User: The target is DNA polymerase IV from Methanosarcina, possibly a single domain of it.

Target sequence: MKISGSLDILVESVHGSLLKHHFLFKTVTLIVRFEDFSTYTRSRTLPIWTSDLFVIKRTAIQLLSEFMGRRKFRFVGVGVTKFRERDERQTLITDFP

Starting minibinder: QKLKIYGYILFDEDGEIVPVFPAFATENKLYRVEFYDKNGNKFPETFYLPDEETARKFAEAMAKANGLEIGSIEEVKEN

The predicted pose of the binder on its target:
């Protein structure tokens, strides 16, 4: 699926911004707009604070699955919200580049 | 304080992907952009983007990819 490859690039960009600012996030948000300009928003708040790239991607794919096979997309937006600063005591193995 | 990090995948009229727009980790603000088609129909969109310059560049990319014109770009206050 072509969107999967572009989603990887998008998620890597979001992840890079998280690492650069030393942030953890808790919520992933998906925004979908179709060619007819109808717009839908979905969010998932995770049970943990994380900066894990695969968590972002997996969550975004899960949210997006509701909209696959419908009309052509005009855009898909992926974001993370609900931040806290990473401190020296919170290191996740999966956060390694 | 209401930090948002967002990135967007844009599609053109043929459903082909336009290059991914980078995520922005700081002072992302809510922008409302009004697009017009060649018939004058309005298509409002909202995005989290860091400033008006970035919002204009994003809107221009979207307009080009979809054969639209830009009417207005305004920051929406979130209180």
């Amino acid at each position: 699926m072509k969107i999967s490859g572009s989603l990887d690039i998008l998620v890597e960009s979001v992840h890079g911004s998280l690492l650069k600012h030393h942030f953890l996030f808790k919520t992933v948000t998906l925004i979908v707009r179709f060619e007819d300009f109808s717009t839908y928003t979905r969010s998932r708040t995770l049970p943990i604070w994380t900066s894990d790239l695969f968590v972002i991607k997996r969550t975004a794919i899960q949210l997006l699955s509701e909209f696959m096979g419908r009309r052509k997309f005009r855009f898909v937006g992926v974001g993370v919200t609900k931040f806290r600063e990473r401190d020296e005591r919170q290191t996740l193995i999966t956060d390694f580049p | 304080q209401k930090l948002k990090i967002y990135g967007y995948i844009l599609f053109d009229e043929d459903g082909e992907i336009v290059p991914v727009f980078p995520a922005f980790a700081t002072e992302n603000k809510l922008y409302r952009v009004e697009f017009y088609d060649k018939n004058g129909n309005k298509f409002p969109e909202t995005f989290y983007l860091p400033d008006e310059e970035t919002a204009r560049k994003f809107a221009e990319a979207m307009a080009k990819a979809n054969g639209l014109e830009i009417g207005s770009i305004e920051e929406v206050k979130e209180n």

Expert: All structures and outcomes here are computed, with no affinity measurements behind them.

User: What do I9V and E45L do to the binder?

Expert: They are predicted to weaken binding greatly. In the template, the best design so far, I9 lies against target S6 and L10, and E45 forms a salt bridge with target R33. Valine shortens one side chain and leucine removes the other's charge. The mutant has no reliable placement, so either could be responsible.

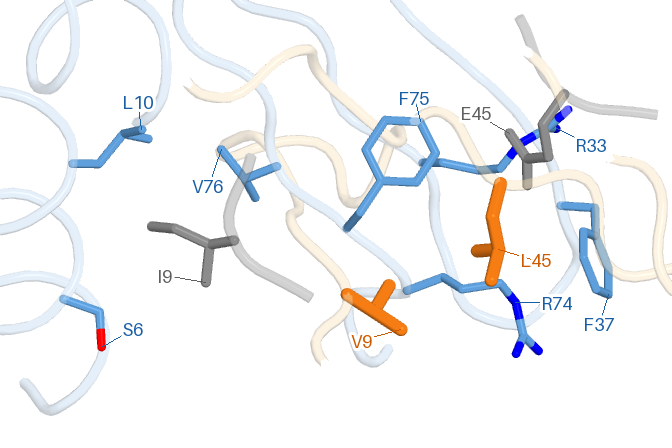
I9V and E45L overlaid on the template's pose near target S6, L10 and R33, with old side chains gray, new ones orange and target residues blue. Here and below, any dashes link polar atoms that lie close in one sampled model; the text goes by what most predictions agree on, which may be fewer bonds.

User: How about L3D, F43L and E45Q?

Expert: This design ranks far worse, and its position on the target is uncertain. L3D puts a charge where leucine meets target F23 and F83, F43L removes a ring beside target F37, and E45Q gives up the salt bridge. Their effects cannot be separated.

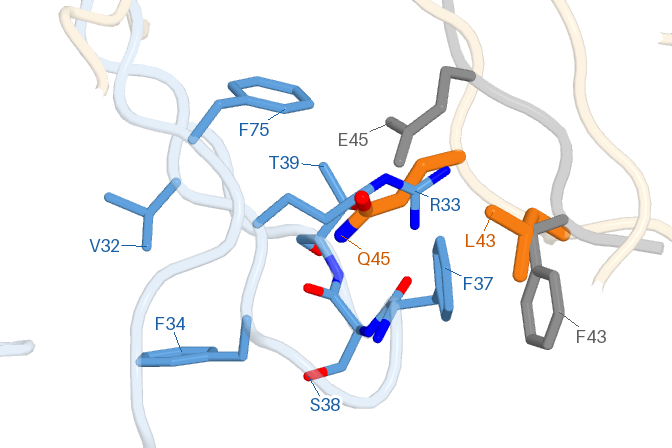
E45Q and F43L overlaid on the template's pose near target R33, F37 and F75.

User: And Y8N with I9L?

Expert: The pair is predicted to bind more weakly. Both sit in the binder's first strand, which pairs with a target strand. Y8 covers target F75 and G77, which a small, polar asparagine probably cannot do, but I9L may contribute, and no dependable complex emerges.

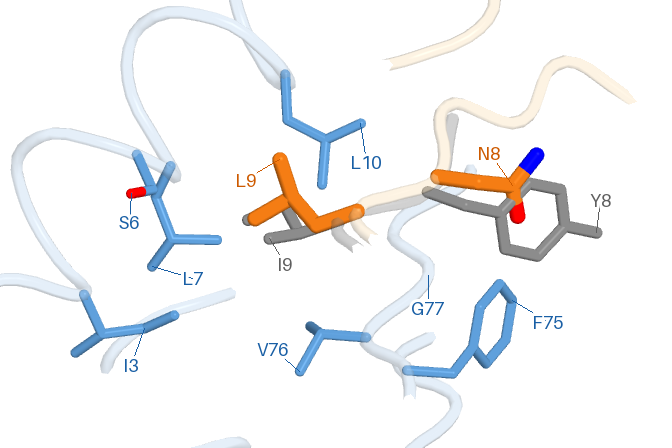
I9L and Y8N near target S6, L10, F75 and G77.

User: What does Y8R do alone?

Expert: It comes out far behind in the prediction, with no trustworthy binding geometry. This isolates position 8. Target G77 has no side chain, and a flat ring likely fills the space over it and beside F75 better than a flexible, charged arginine.

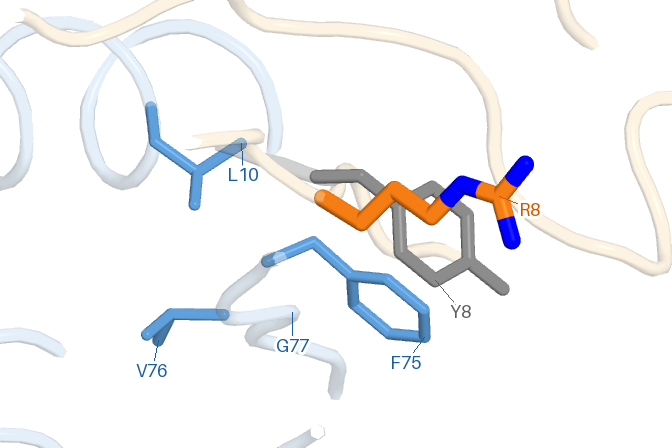
Y8R beside target F75, V76 and G77.

User: What about Y6M and Y8L?

Expert: That design is far inferior by the score and cannot be placed with confidence. The template's Y6 rests on target T29, I31, V78 and G79. Both replacements are hydrophobic, so oily character alone seems insufficient for this pair of aromatic positions.

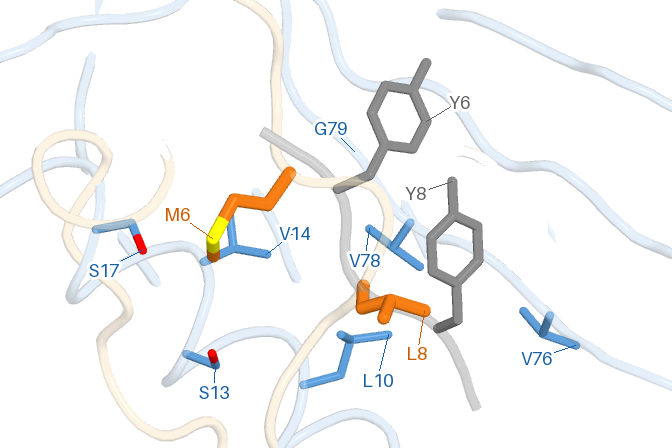
Y6M and Y8L overlaid on the template's pose, with target V76, V78 and G79.

User: How do E16Y, A25M and F47Y fare?

Expert: They rank about level with the template, which stays. Y16 loses the salt bridge to target K2, M25 reaches target F23 as well as H21, and Y47 keeps its contact with target F75. Binder M62 leaves target R74. These shifts may be minor or may cancel.

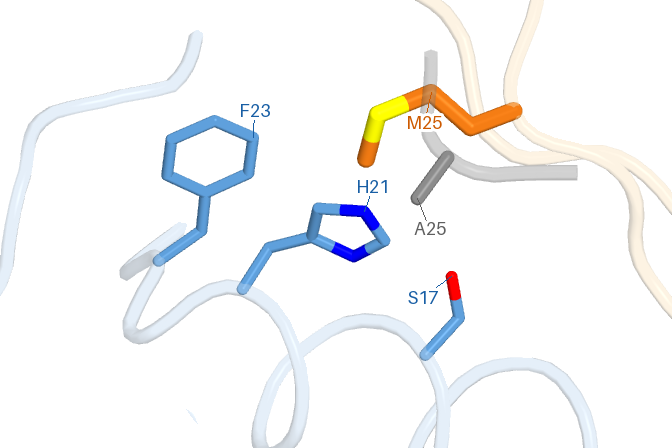
A25M beside target S17, H21 and F23.

User: What happens with L3E and G7S?

Expert: They are predicted to weaken binding, and the pose becomes unreliable. Glutamate brings charge to target F23 and F83, while serine adds a polar side chain where G7 makes a backbone hydrogen bond with target V78. Either could be costly.

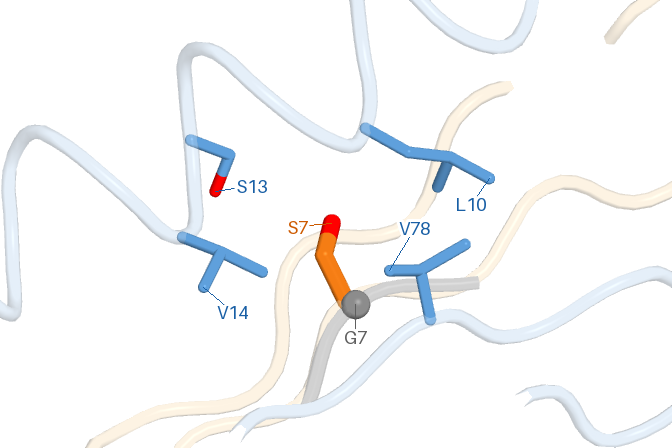
G7S near target L10, V14 and V78.

User: And G7A alone?

Expert: The prediction is essentially unchanged, so the template stands. A7 keeps the backbone bond to target V78, and its methyl meets target L10, while binder V20 loses touch with that leucine. There seems to be room for a methyl, without net benefit.

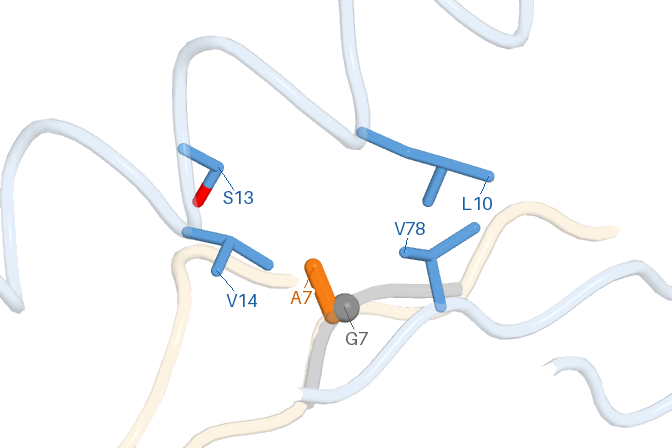
G7A near target L10, V14 and V78.

User: What about F11Y with E45Q?

Expert: This ranks worse, without a credible pose. F11 nestles among target I3, F73, R74 and F75, where an added hydroxyl might fit poorly. E45Q also removes the charge facing target R33, so the cause is unresolved.

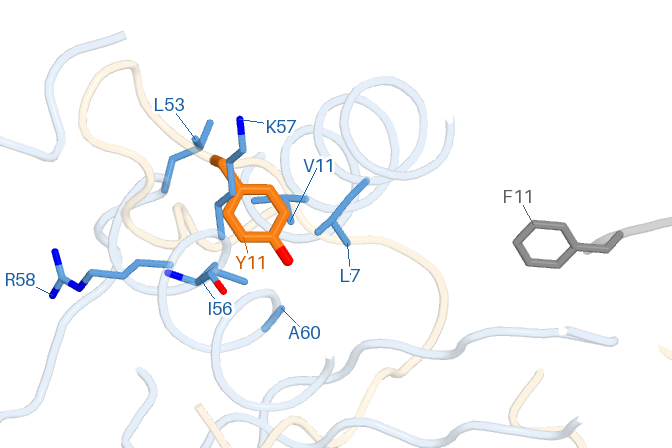
F11Y overlaid on the template's pose, with target L7, V11, I56 and K57.

User: How do Y6F and F43D compare?

Expert: They are predicted to bind more tightly and become the template. F6 keeps a ring over target T29, V78 and G79, trading I31 for G77. D43, in a loop, exchanges contact with target F37 for a salt bridge to target R33, which E45 gives up. Either mutation could supply the gain.

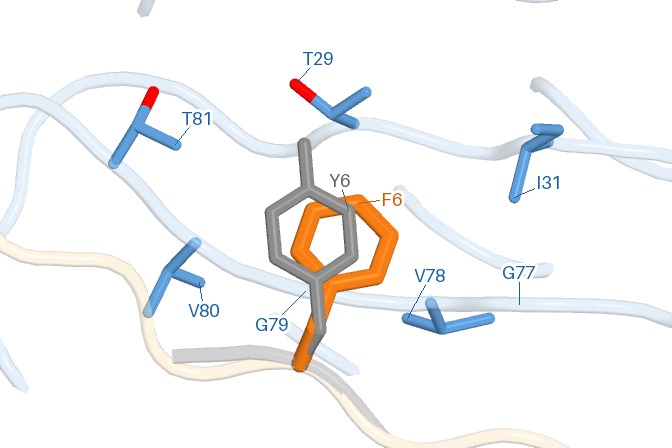
Y6F among target T29, I31, G77, V78 and G79.

User: What do I5L and A25S do from there?

Expert: They come out ahead in the prediction and are carried forward. L5 retains target S17, L18, V80 and F83 and the backbone bond to V80, but loses V14. S25 only grazes target S17 and H21, where alanine made backbone hydrogen bonds. These contacts do not explain the improvement.

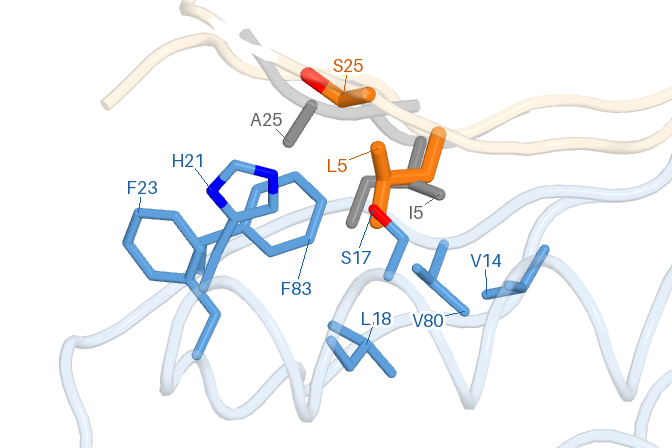
I5L and A25S near target S17, L18, H21, V80 and F83.

User: And F6H with I9L?

Expert: The prediction is much weaker binding. H6 retains only target G79, losing T29, G77 and V78, and L9 shifts from target I3 toward L7. The smaller, more polar histidine ring plausibly covers the strand poorly, though leucine may share the blame.

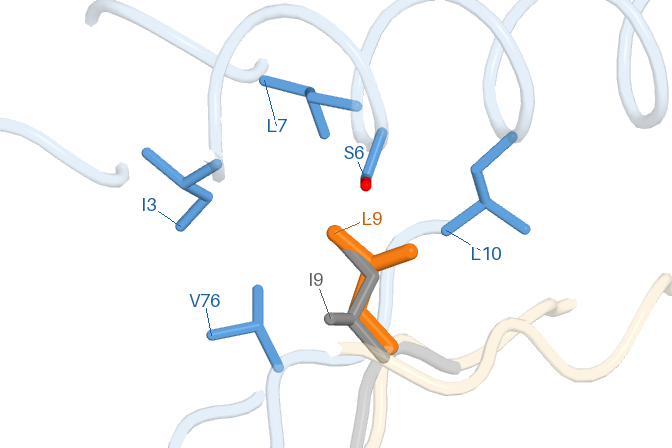
I9L among target I3, S6, L7 and L10.

User: What about P19A, F35Y and N66F?

Expert: This design is superior by the score and becomes the template. On the binder's helix, F66 extends asparagine's contact with target R74 to E35 and F37, and a ring suits aromatic and arginine neighbors. A19 makes no lasting contact, Y35 just brushes target R74, and D43 loses its salt bridge. F66 is a plausible contributor, but is not isolated.

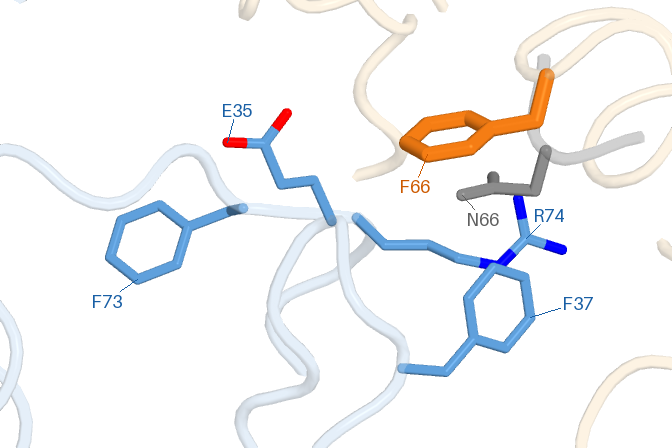
N66F beside target E35, F37 and R74.

User: How do Y8V and F66D fare?

Expert: They rank far worse, with no settled placement. One removes the ring over target F75 and G77, and the other puts an acid near target E35 and F37. Lost packing and charge repulsion are both possible causes.

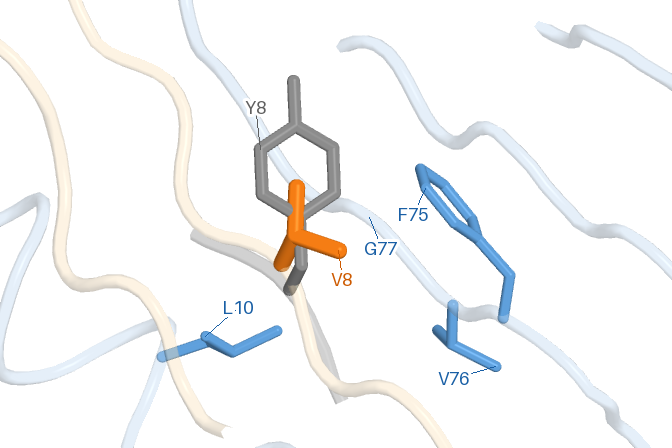
Y8V near target F75, V76 and G77.

User: And E13K with A63L?

Expert: They are predicted to weaken binding sharply. Residue 13 only skims target E35 and K72 either way, and residue 63 has no persistent target contact. Elsewhere, binder Y8, K42 and P44 lose their contacts with target F75, F37 and R33, respectively, although D43 regains its salt bridge. The effect may be indirect, and the direct contacts leave it unexplained.

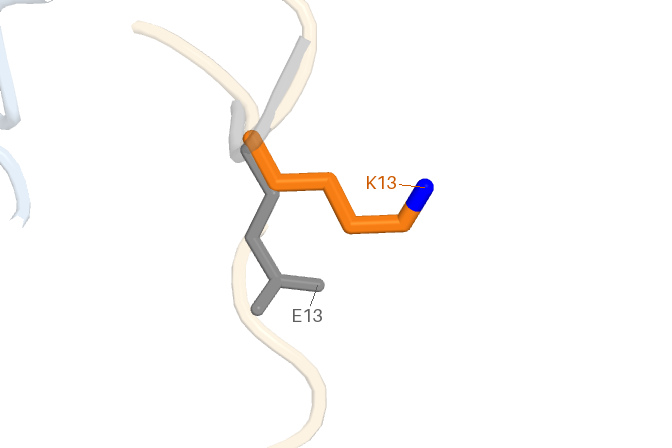
E13K, with no target residue close enough to be drawn.

User: What do A23N and E45F do?

Expert: They come out far behind in the prediction. In this template, E45 forms salt bridges with target R33 and R74. F45 stays against R33 and F75 but cannot pair charges, a likely cost even though D43 now bridges to R33. N23 gains a hydrogen bond to target S17 but loses V14, so it may contribute too.

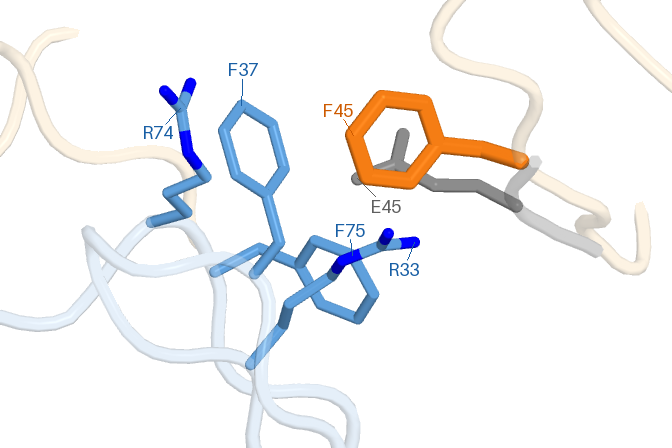
E45F near target R33, R74 and F75.

User: What about T26P?

Expert: It is predicted to strengthen binding and joins the template. P26 keeps threonine's contacts with target H21 and F23 and adds F83, while binder F24 gains a backbone hydrogen bond to target S17. Proline's nonpolar ring probably suits this aromatic patch and may steady the loop.

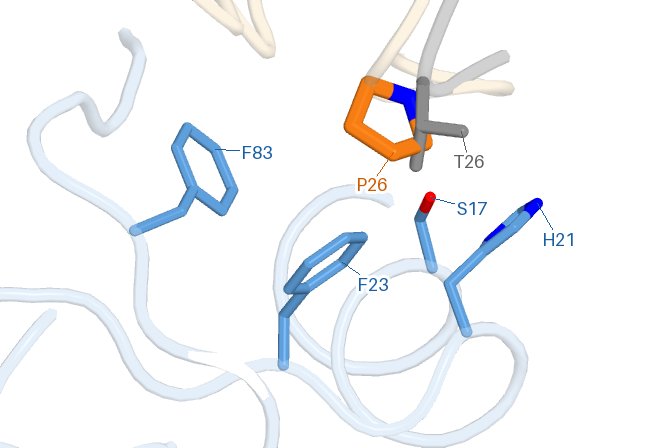
T26P beside target H21, F23 and F83.

User: And Y8V with P44W?

Expert: That pair is far inferior by the score, and its docking is uncertain. The ring at position 8 is gone again, and bulky tryptophan replaces a loop proline whose backbone bonds to target R33. Neither mutation is isolated.

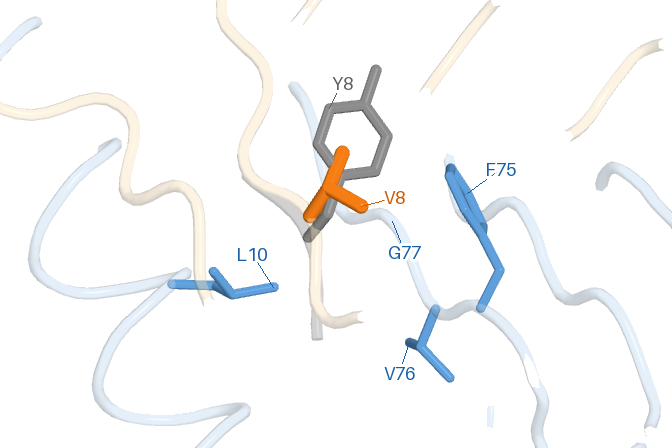
Y8V beside target F75 and G77.

User: What does I9W do?

Expert: It is predicted to bind far more weakly. W9 keeps target I3, S6 and L10 and the backbone bond to V76, and reaches L7, L64 and V76 with its bulk. However, binder F11, K42 and D43 lose their contacts with target I3, F37 and R33, respectively. The large ring may unsettle the wider fit despite touching more residues.

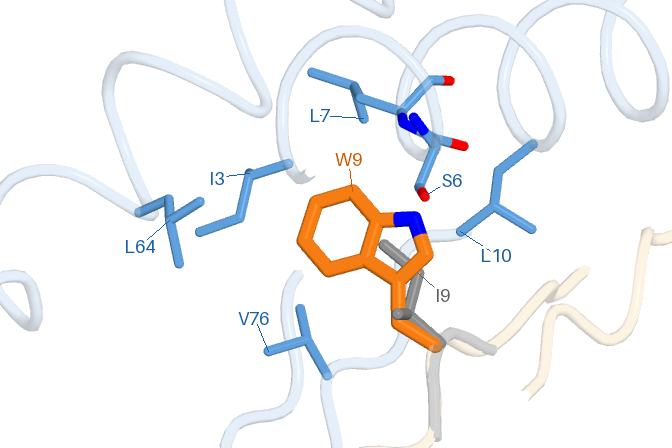
I9W among target I3, S6, L7, L10, L64 and V76.

User: Which design is best overall?

Expert: The one carrying I5L, Y6F, P19A, A25S, T26P, F35Y, F43D and N66F ranks far better than the start, with a confidently predicted interface.

Its sequence: QKLKLFGYILFDEDGEIVAVFPAFSPENKLYRVEYYDKNGNKDPETFYLPDEETARKFAEAMAKAFGLEIGSIEEVKEN

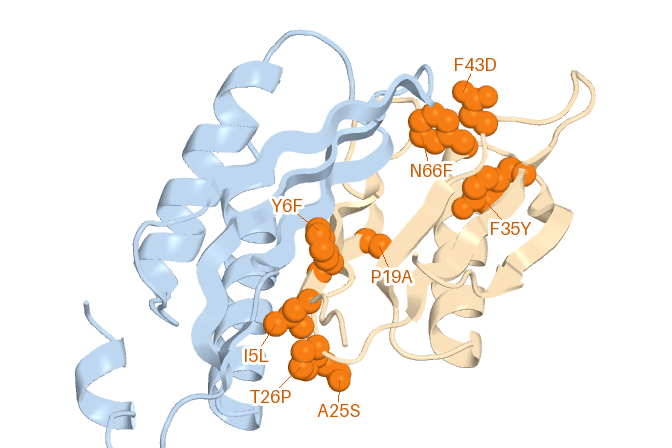
The final complex, with the target pale blue, the binder pale orange and side chains that differ from the start as orange spheres.

User: What does this target want from a binder?

Expert: The predictions favor a strand whose backbone at binder positions 5, 7, 9 and 11 pairs with target V80, V78, V76 and R74. Along it, they favor leucine at 5, aromatic rings at 6 and 8 over target G79 and G77, glycine or alanine at 7, isoleucine at 9 and phenylalanine at 11.

At one end, nonpolar L3 and P26 suit target F23 and F83. At the other, the preferred design places E45 against target R33 and R74, and F66 against target F37 and R74.

The predictions argue against arginine at 8 and tryptophan at 9, each tried alone. With less certainty, since the mutations come in combinations, they also disfavor other nonaromatic residues at 8, valine or leucine at 9, methionine or histidine at 6, acids at 3 or 66, and losing the charge at 45.